Designing a minibinder against a Vibrio histidine kinase

A lone phenylalanine stands among the leucines, valines and serines of a mostly helical site on our target, a histidine kinase from Vibrio. The sequence may represent just one domain of the protein.

Target: MMITNTTSTNTETNSAVRLVAALKVLGVTDDTPLHLRQLLISSILSVAKFNDDADLIDICEFSLARLQTELEDDVSESAGSPIH

Starting binder: NKKLRILRLMMATFLATQASYILNGDFETGFEVAIKNIEEAIKRDPENAEEYEEILKDTKEGLEAAKNGDEEKVEKFFERYEKAMKEAEEEEAQ

Modelled complex:
């Protein structure tokens, strides 16, 4: 008995849900290293581009941009703290 | 460093097929994406082109199996691929 009276009748409004579901199936957890998470989202983006799925492309690119910022913060603190 | 590049390509290939199954319900698009990625890798890294071309050949065979609905052949492709990835990971850990 599945209540799937969706908020939309197409996949475009559910792109963020699709990305999260794909990451969960691929085993992403809170402990997944940022570099591995980046590779996973890049793989999903490649499929989305092949499908010409503009909404999924946008969500994946947004997620990668946020990940890149997190990666830069980790590197910057290491690089900006040369002394100990 | 050569083995790390090959491992990354094999992982990307595997992940593309899995993403395709999650998003599209079949592996076919994932194999097509992987083929394009391998072709781009050959262009960027011609020094390893021979090894990438072998992976490309195997991936094209996987695509044909997926198109034909030959689930046993697709499963055998994943098994060979998983074995090769484990061997590469073990050498990297050395």
């Amino acid at each position: 008995m599945m209540i799937t009276n969706t908020t939309s009748t197409n996949t475009e409004t559910n792109s963020a849900v699709r990305l999260v579901a794909a990451l969960k199936v691929l085993g992403v957890t809170d402990d997944t290293p940022l570099h591995l998470r980046q590779l996973l989202i890049s793989s999903i983006l490649s499929v989305a581009k092949f499908n010409d799925d503009a909404d999924l492309i946008d969500i994946c690119e947004f997620s990668l941009a946020r990940l890149q910022t997190e990666l830069e913060d980790d590197v910057s603190e290491s690089a900006g703290s040369p002394i100990h | 460093n050569k083995k790390l590049r090959i491992l990354r390509l094999m992982m990307a290939t595997f992940l593309a097929t899995q993403a395709s199954y999650i998003l599209n319900g079949d592996f076919e698009t994932g194999f097509e994406v992987a083929i394009k990625n391998i072709e781009e890798a050959i262009k960027r890294d011609p020094e390893n082109a021979e090894e990438y071309e072998e992976i490309l050949k195997d991936t094209k065979e996987g695509l044909e199996a997926a198109k034909n609905g030959d689930e046993e052949k697709v499963e055998k492709f994943f098994e060979r691929y998983e074995k090769a990835m484990k061997e590469a990971e073990e050498e990297e850990a050395q």

However plausible they look, all the structures and binding effects here are computed, and none is measured. The starting binder has no reliably predicted position on the target. Each variant adds mutations to the current lead, the best binder so far, and is compared with it. Residues belong to the binder unless marked as the target's.

1. Do Leu23 to Trp and Thr29 to Trp compromise binding relative to the starting design? Prediction: yes, they compromise it. Large rings enter helices 1 and 2, but neither design is placed reliably, so no contacts explain the loss.

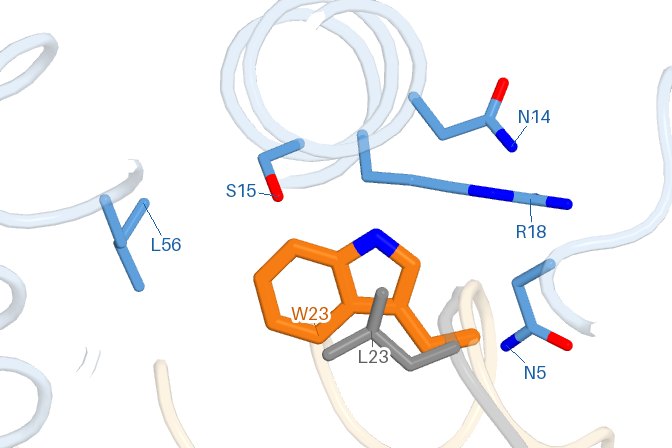
Leu23 to Trp near target Arg18 and Leu56, with the old binder overlaid on the new pose, the old side chain gray, the new one orange and target residues blue. In every panel, a dashed line is a polar contact in that particular model; only those that persist from model to model count as bonds in the text.

2. Would Arg8 to Phe, Ala19 to Tyr and Leu23 to Trp tighten or loosen the grip on the target? Prediction: loosen it. Loading helix 1 with aromatic side chains still gives no settled pose, which suggests that hydrophobic bulk alone is not enough.

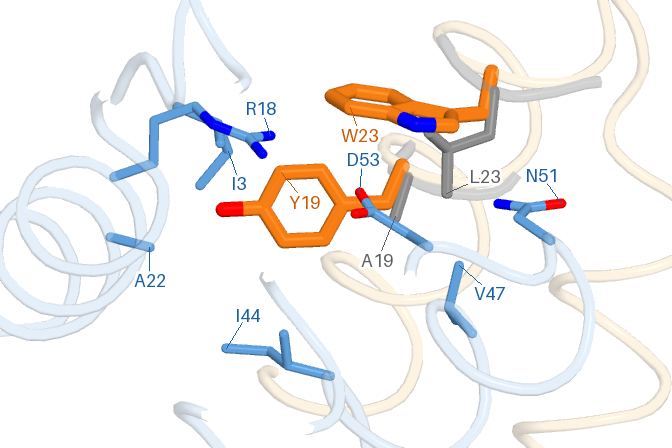
Leu23 to Trp and Ala19 to Tyr near target Arg18, Ile44 and Val47, with the old binder overlaid on the new pose.

3. Is Met11 to Leu with Ala88 to Phe an upgrade? Prediction: yes, an upgrade, and it becomes the current lead. A credible pose emerges, with Leu11 on helix 1 against target Leu39, a natural hydrophobic pairing. Phe88 on helix 4 has no consistent contact, though the two mutations cannot be credited separately.

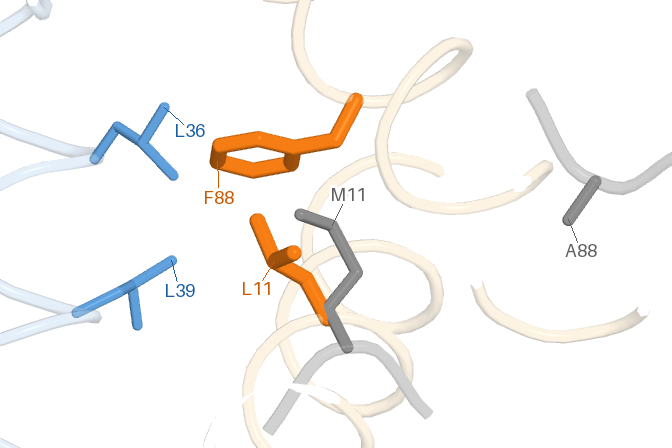
Met11 to Leu and Ala88 to Phe, with target Leu36 and Leu39.

4. Judge the variant with Ala19 to Met, Val33 to Asn and Lys36 to Phe: does binding drop? Prediction: yes, it drops. In the lead, Ala19 meets target Ile44. On helix 2, Val33 lies against target Ser46, Val47 and Phe50, and Lys36 grazes that ring. The pose now becomes uncertain, perhaps because methionine crowds one hydrophobic contact and polar asparagine spoils another.

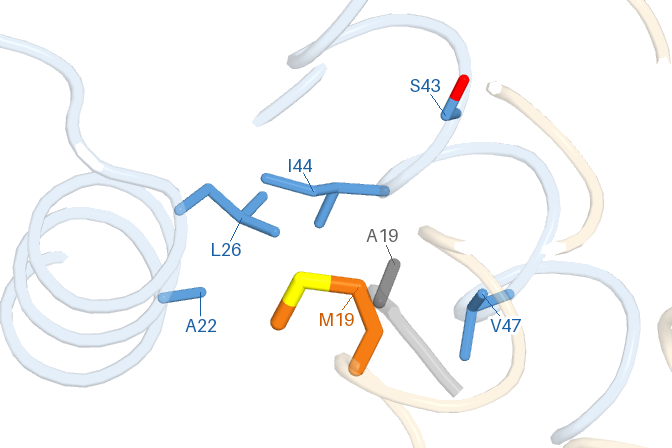
Ala19 to Met, with target Ser43, Ile44 and Val47.

5. Do Ala19 to Glu and Asn37 to Ser compromise binding relative to the current lead? Prediction: yes, severely. Ala19 rests on target Ile44 and Asn37 brushes target Ser46, whereas the variant has no dependable placement. Pressing a carboxylate against isoleucine probably costs hydration and offers nothing in return.

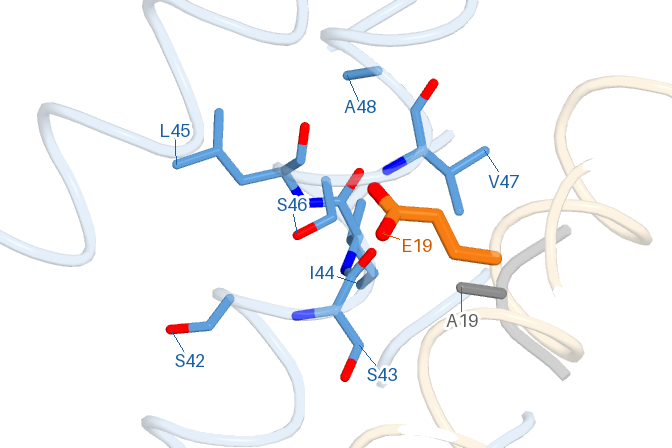
Ala19 to Glu, overlaid on the earlier pose, with target Ser43, Ile44 and Val47.

6. Would Leu15 to Tyr and Glu92 to Leu tighten or loosen the grip? Prediction: tighten it, and both are carried forward. On helix 1, Leu15 touches target Leu39 and Leu40, while Tyr15 keeps only the latter. On helix 4, Leu92 gives up the glutamate's hydrogen bond to target His35. These lost contacts do not explain the gain.

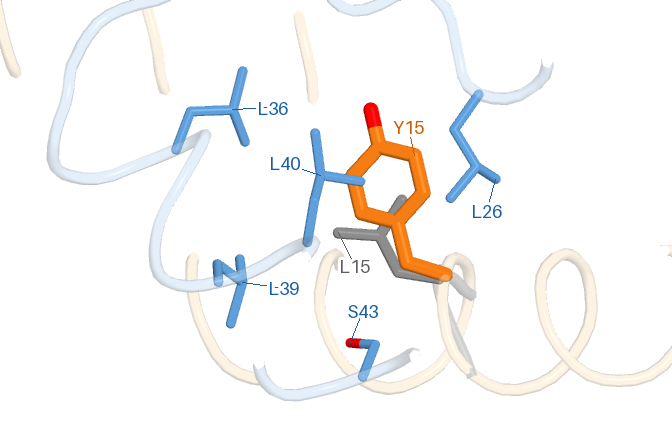
Leu15 to Tyr, with target Leu36, Leu39 and Leu40.

7. Is the combination of Ile22 to Leu, Leu23 to Val and Val33 to Ile an upgrade? Prediction: no, a steep downgrade. In the lead, Ile22 nestles among target Ala22, Val25 and Leu26; Leu23 reaches target Val47 and Leu56; and Val33 meets target Ser46 and Phe50. The mutations preserve hydrophobic character yet leave the pose unresolved, suggesting that length and branching matter here.

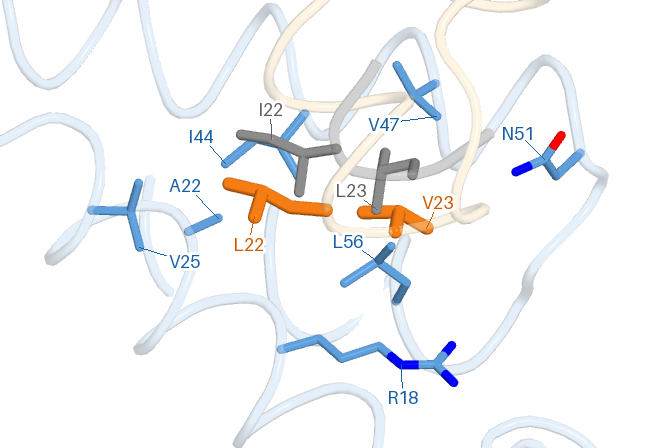
Leu23 to Val and Ile22 to Leu, with target Ala22, Val25, Val47 and Leu56.

8. Judge Ala12 to Gly with Phe88 to Leu: does binding drop? Prediction: yes, it drops. Position 12 on helix 1 trades contact with target Leu39 for a backbone hydrogen bond to target Ser43. Phe88, which in the current lead leans on target Leu36, becomes a leucine with no steady partner. The new bond apparently fails to offset the lost packing.

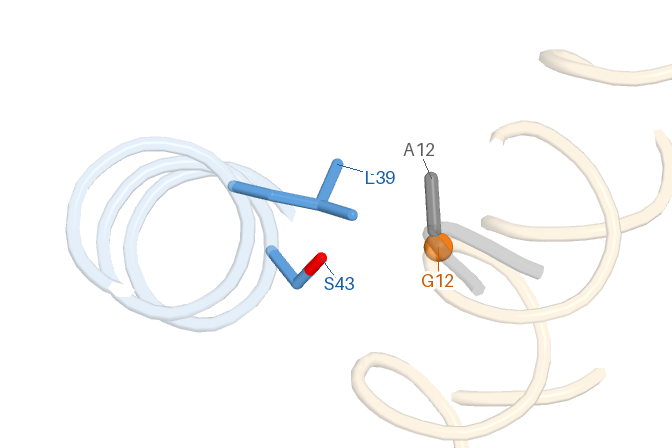
Ala12 to Gly, with target Leu39 and Ser43.

9. Do Ala19 to Glu and Leu92 to Val compromise binding? Prediction: yes, badly. The binder no longer docks convincingly. Leu92 has no regular contact to lose, so suspicion again falls on the charge replacing alanine beside target Ile44.

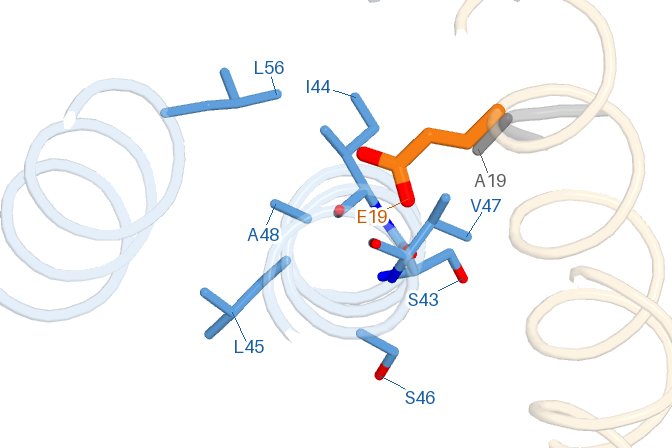
Ala19 to Glu, overlaid on the earlier pose, with target Ile44, Val47 and Leu56.

10. Would Arg8 to Val, Leu11 to Lys and Gln18 to Val tighten or loosen the grip? Prediction: loosen it greatly. Arg8 and Leu11 both lie against target Leu39, and Gln18 against target Leu26. No clear pose survives their replacement. Long polar side chains can pack through their carbon stems, a reach valine may lack, while Lys11 brings charge to a hydrophobic contact.

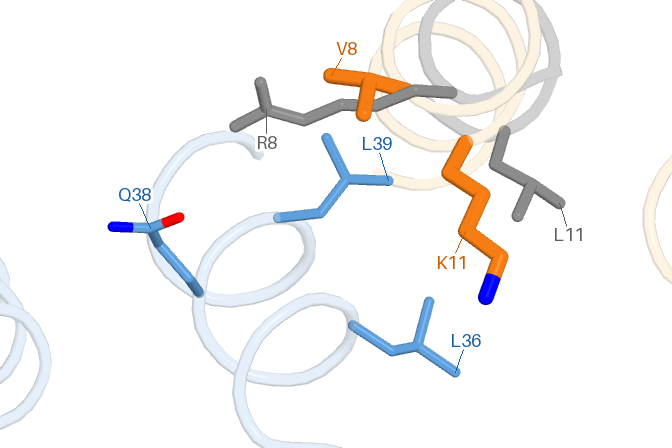
Arg8 to Val and Leu11 to Lys, overlaid on the earlier pose, with target Leu36, Gln38 and Leu39.

11. Is Tyr15 to Phe with Ala19 to Leu and Leu92 to Phe an upgrade? Prediction: no, a major downgrade. The lead sets Tyr15 on target Leu40 and Ala19 on target Ile44, with Leu92 unengaged, but the variant cannot be placed with confidence. Leucine is uncharged, so size may also matter at position 19, although the lost tyrosine hydroxyl or added ring could contribute.

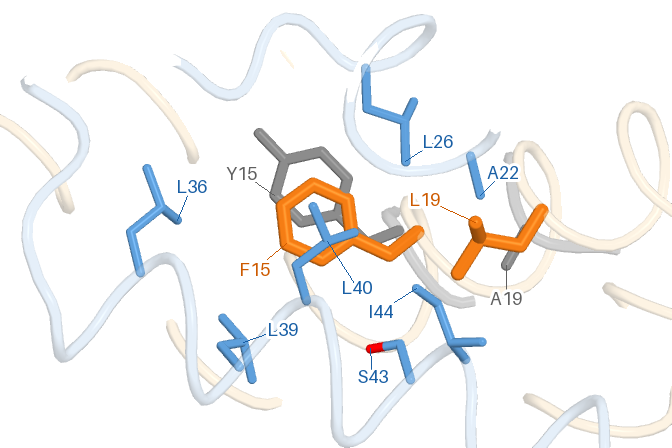
Tyr15 to Phe and Ala19 to Leu, with target Leu26, Leu40 and Ile44.

12. Judge the variant with Arg8 to Ala, Ala12 to Val and Thr29 to Ser: does binding drop? Prediction: yes, sharply. Arg8 and Ala12 share target Leu39, and Thr29 touches target Phe50. After the mutations the pose is in doubt. Trimming positions 8 and 29 may remove useful packing, while valine may crowd position 12.

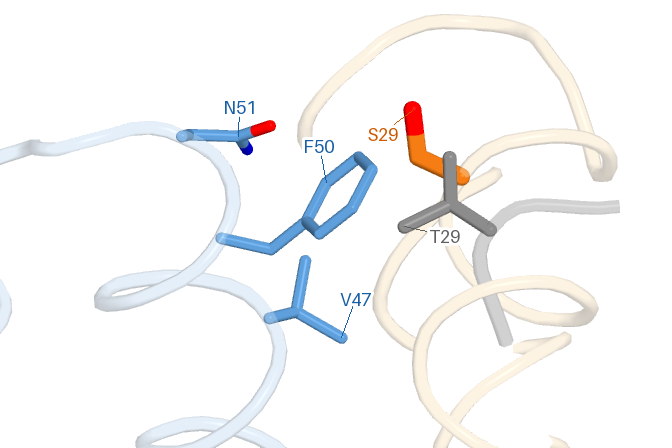
Thr29 to Ser, with target Val47, Phe50 and Asn51.

13. Do Leu23 to Arg and Glu32 to Gly compromise binding? Prediction: yes, heavily. Leu23 fits against target Val47 and Leu56, and Glu32 skims target Phe50, but the variant finds no definite position. A charged arginine probably suits that nonpolar patch poorly, and glycine may destabilize helix 2.

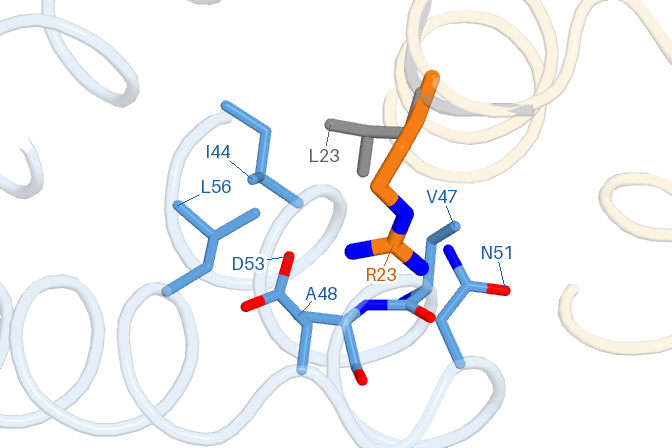
Leu23 to Arg, overlaid on the earlier pose, with target Val47, Asp53 and Leu56.

14. Would Arg8 to Asp, Tyr15 to Met and Ala19 to Val tighten or loosen the grip? Prediction: loosen it. Asp8 leaves target Leu39 and hydrogen-bonds to target His35. Met15 adds target Leu39 to Leu40, Val19 adds target Val47 to Ile44, and Leu23 gains target Arg18. However, Ile22 loses target Leu26 and Phe88 loses target Leu36, so the new contacts may come at the expense of the overall fit.

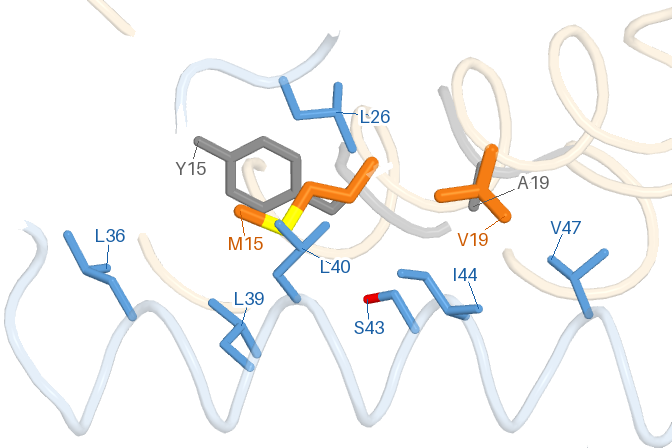
Tyr15 to Met and Ala19 to Val, with target Leu39, Leu40, Ile44 and Val47.

15. Is Arg8 to Val with Ser20 to Met an upgrade? Prediction: no, a large downgrade. Arg8 lies on target Leu39 and Ser20 only just reaches target Val47, while the variant's placement is unreliable. Valine may be too short at one spot on helix 1 and methionine too long at the other.

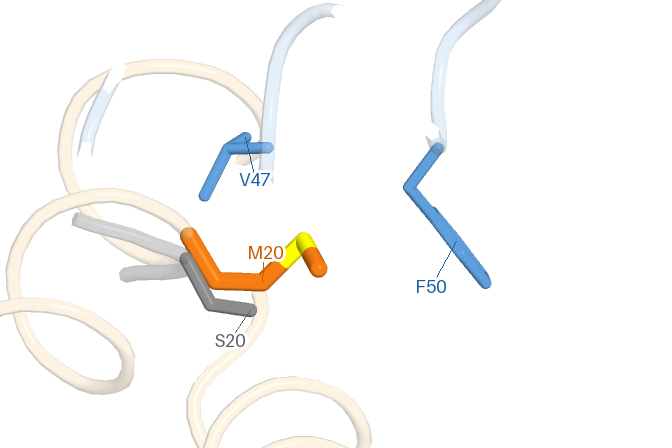
Ser20 to Met, with target Val47 and Phe50.

16. Judge the variant with Met10 to Asp, Ala12 to Gly and Val33 to Ala: does binding drop? Prediction: no, it climbs, and all three enter the current lead. Position 10 has no steady contact either way, and Gly12 merely brushes target Leu39 and Ser43, where alanine presses on the former. Ala33 keeps target Ser46 and Phe50 and adds target Val47. Ser20 now settles against that valine, and Asn37 hydrogen-bonds to target Ser46. Smaller side chains may let the helices sit closer, though Gly12 also appears in losing variant 8.

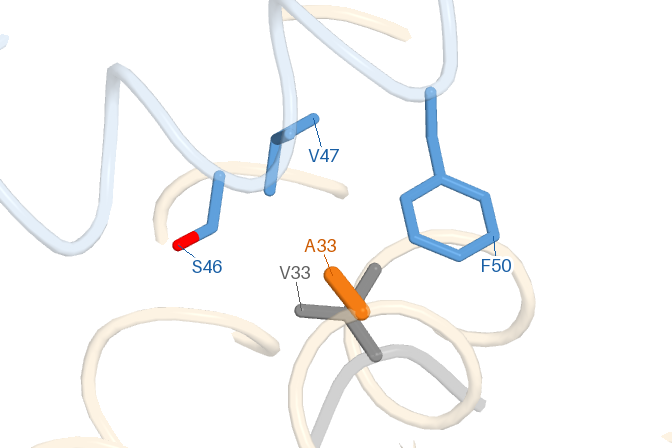
Val33 to Ala, with target Ser46, Val47 and Phe50.

17. Do Arg8 to Thr and Leu11 to Tyr compromise binding relative to the current lead? Prediction: yes, by a wide margin. Both positions still touch target Leu39, but the hydrogen bond that Arg8 makes to target Gln38 in this lead disappears. Tyr11 adds target Leu36, while Tyr15 exchanges target Leu39 for Leu26. The larger ring at position 11 may disturb its neighbour's fit.

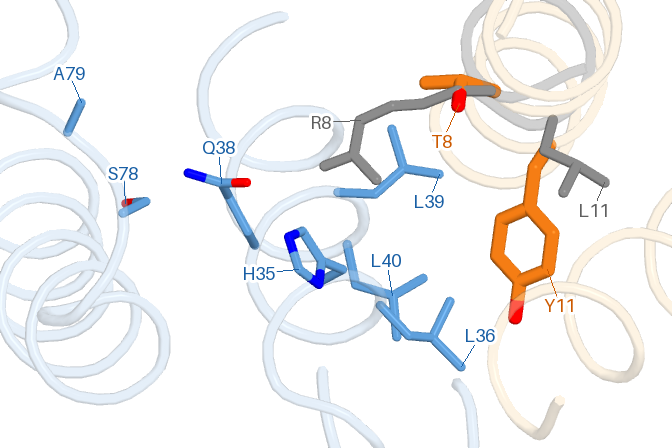
Arg8 to Thr and Leu11 to Tyr, with target Leu36, Gln38 and Leu39.

18. Would Leu9 to Ala, Glu32 to Lys and Met85 to Lys tighten or loosen the grip? Prediction: tighten it, and all three are kept. Lys32 rests on target Phe50 as the glutamate does, and positions 9 and 85 lack regular contacts before and after. Arg8 even loses its hydrogen bond to target Gln38, so that bond looks dispensable. The contacts leave the gain unexplained.

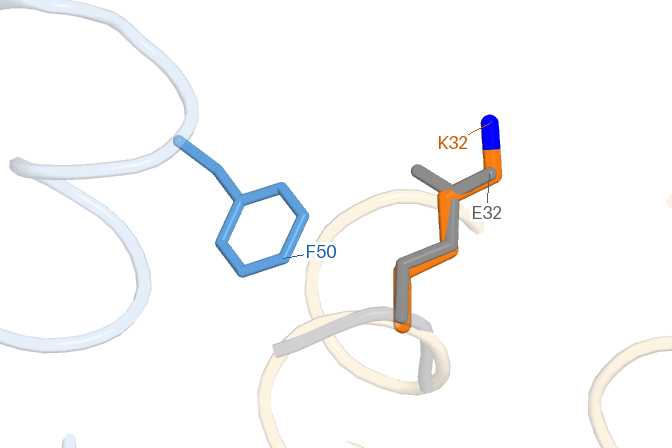
Glu32 to Lys, with target Phe50.

19. Is Phe14 to Met with Asn37 to Asp and Phe78 to Leu an upgrade? Prediction: no, a severe downgrade. Asp37 retains the hydrogen bond to target Ser46, Gly12 gains a backbone hydrogen bond to target Ser43, and Lys85 reaches target Leu36, none of which accounts for the loss. Positions 14 and 78 do not steadily touch the target in either form. Their phenylalanines may support the binder's fold, or the new charge may be costly.

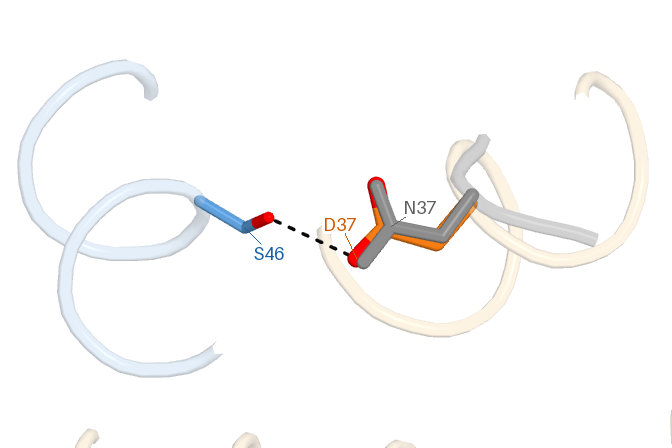
Asn37 to Asp, with target Ser46.

The best design overall is variant 18, which also carries the mutations of variants 3, 6 and 16. It has a confidently modelled interface and is predicted to bind far better than the start.

Final binder: NKKLRILRADLGTFYATQASYILNGDFETGFKAAIKNIEEAIKRDPENAEEYEEILKDTKEGLEAAKNGDEEKVEKFFERYEKAKKEFEEELAQ

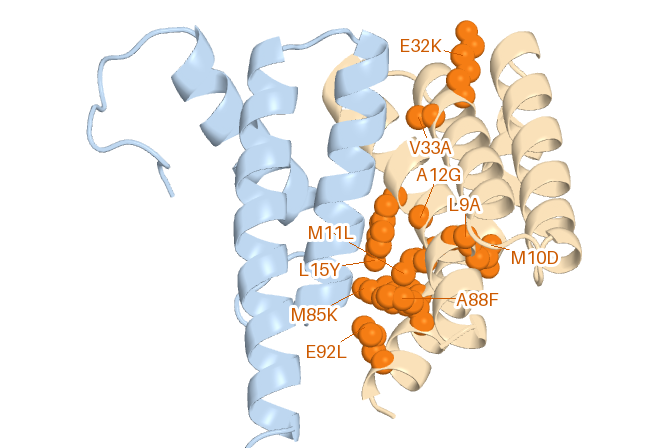
The final complex, with the target pale blue, the binder pale orange and side chains that differ from the start as orange spheres.

So what does this target want? The predictions favor a closely fitted, largely hydrophobic face on helix 1. Long Arg8 and aliphatic Leu11 cover target Leu39, Tyr15 spans target Leu36, Leu39 and Leu40, and Gln18 meets target Leu26. Branched Ile22 fits target Ala22, Val25 and Leu26, while Leu23 fits target Val47 and Leu56. Small side chains are favored at Ala19 and Ser20, facing target Ile44 and Val47.

On helix 2, the favored arrangement surrounds target Phe50 with Thr29, Lys32, Lys36 and a small Ala33. Neutral amides supply the hydrogen bonds, Asn37 to target Ser46 and, from helix 1, Asn24 to target Asn51. Helix 4 adds hydrophobic Phe88 on target Leu36 and Leu92 on target His35.

Because every variant combines mutations, each preference is an inference. With that caution, the predictions argue against enlarging or charging position 19, shortening Arg8, placing charge or large rings at 11 or 23, and assuming that similar hydrophobic residues are interchangeable.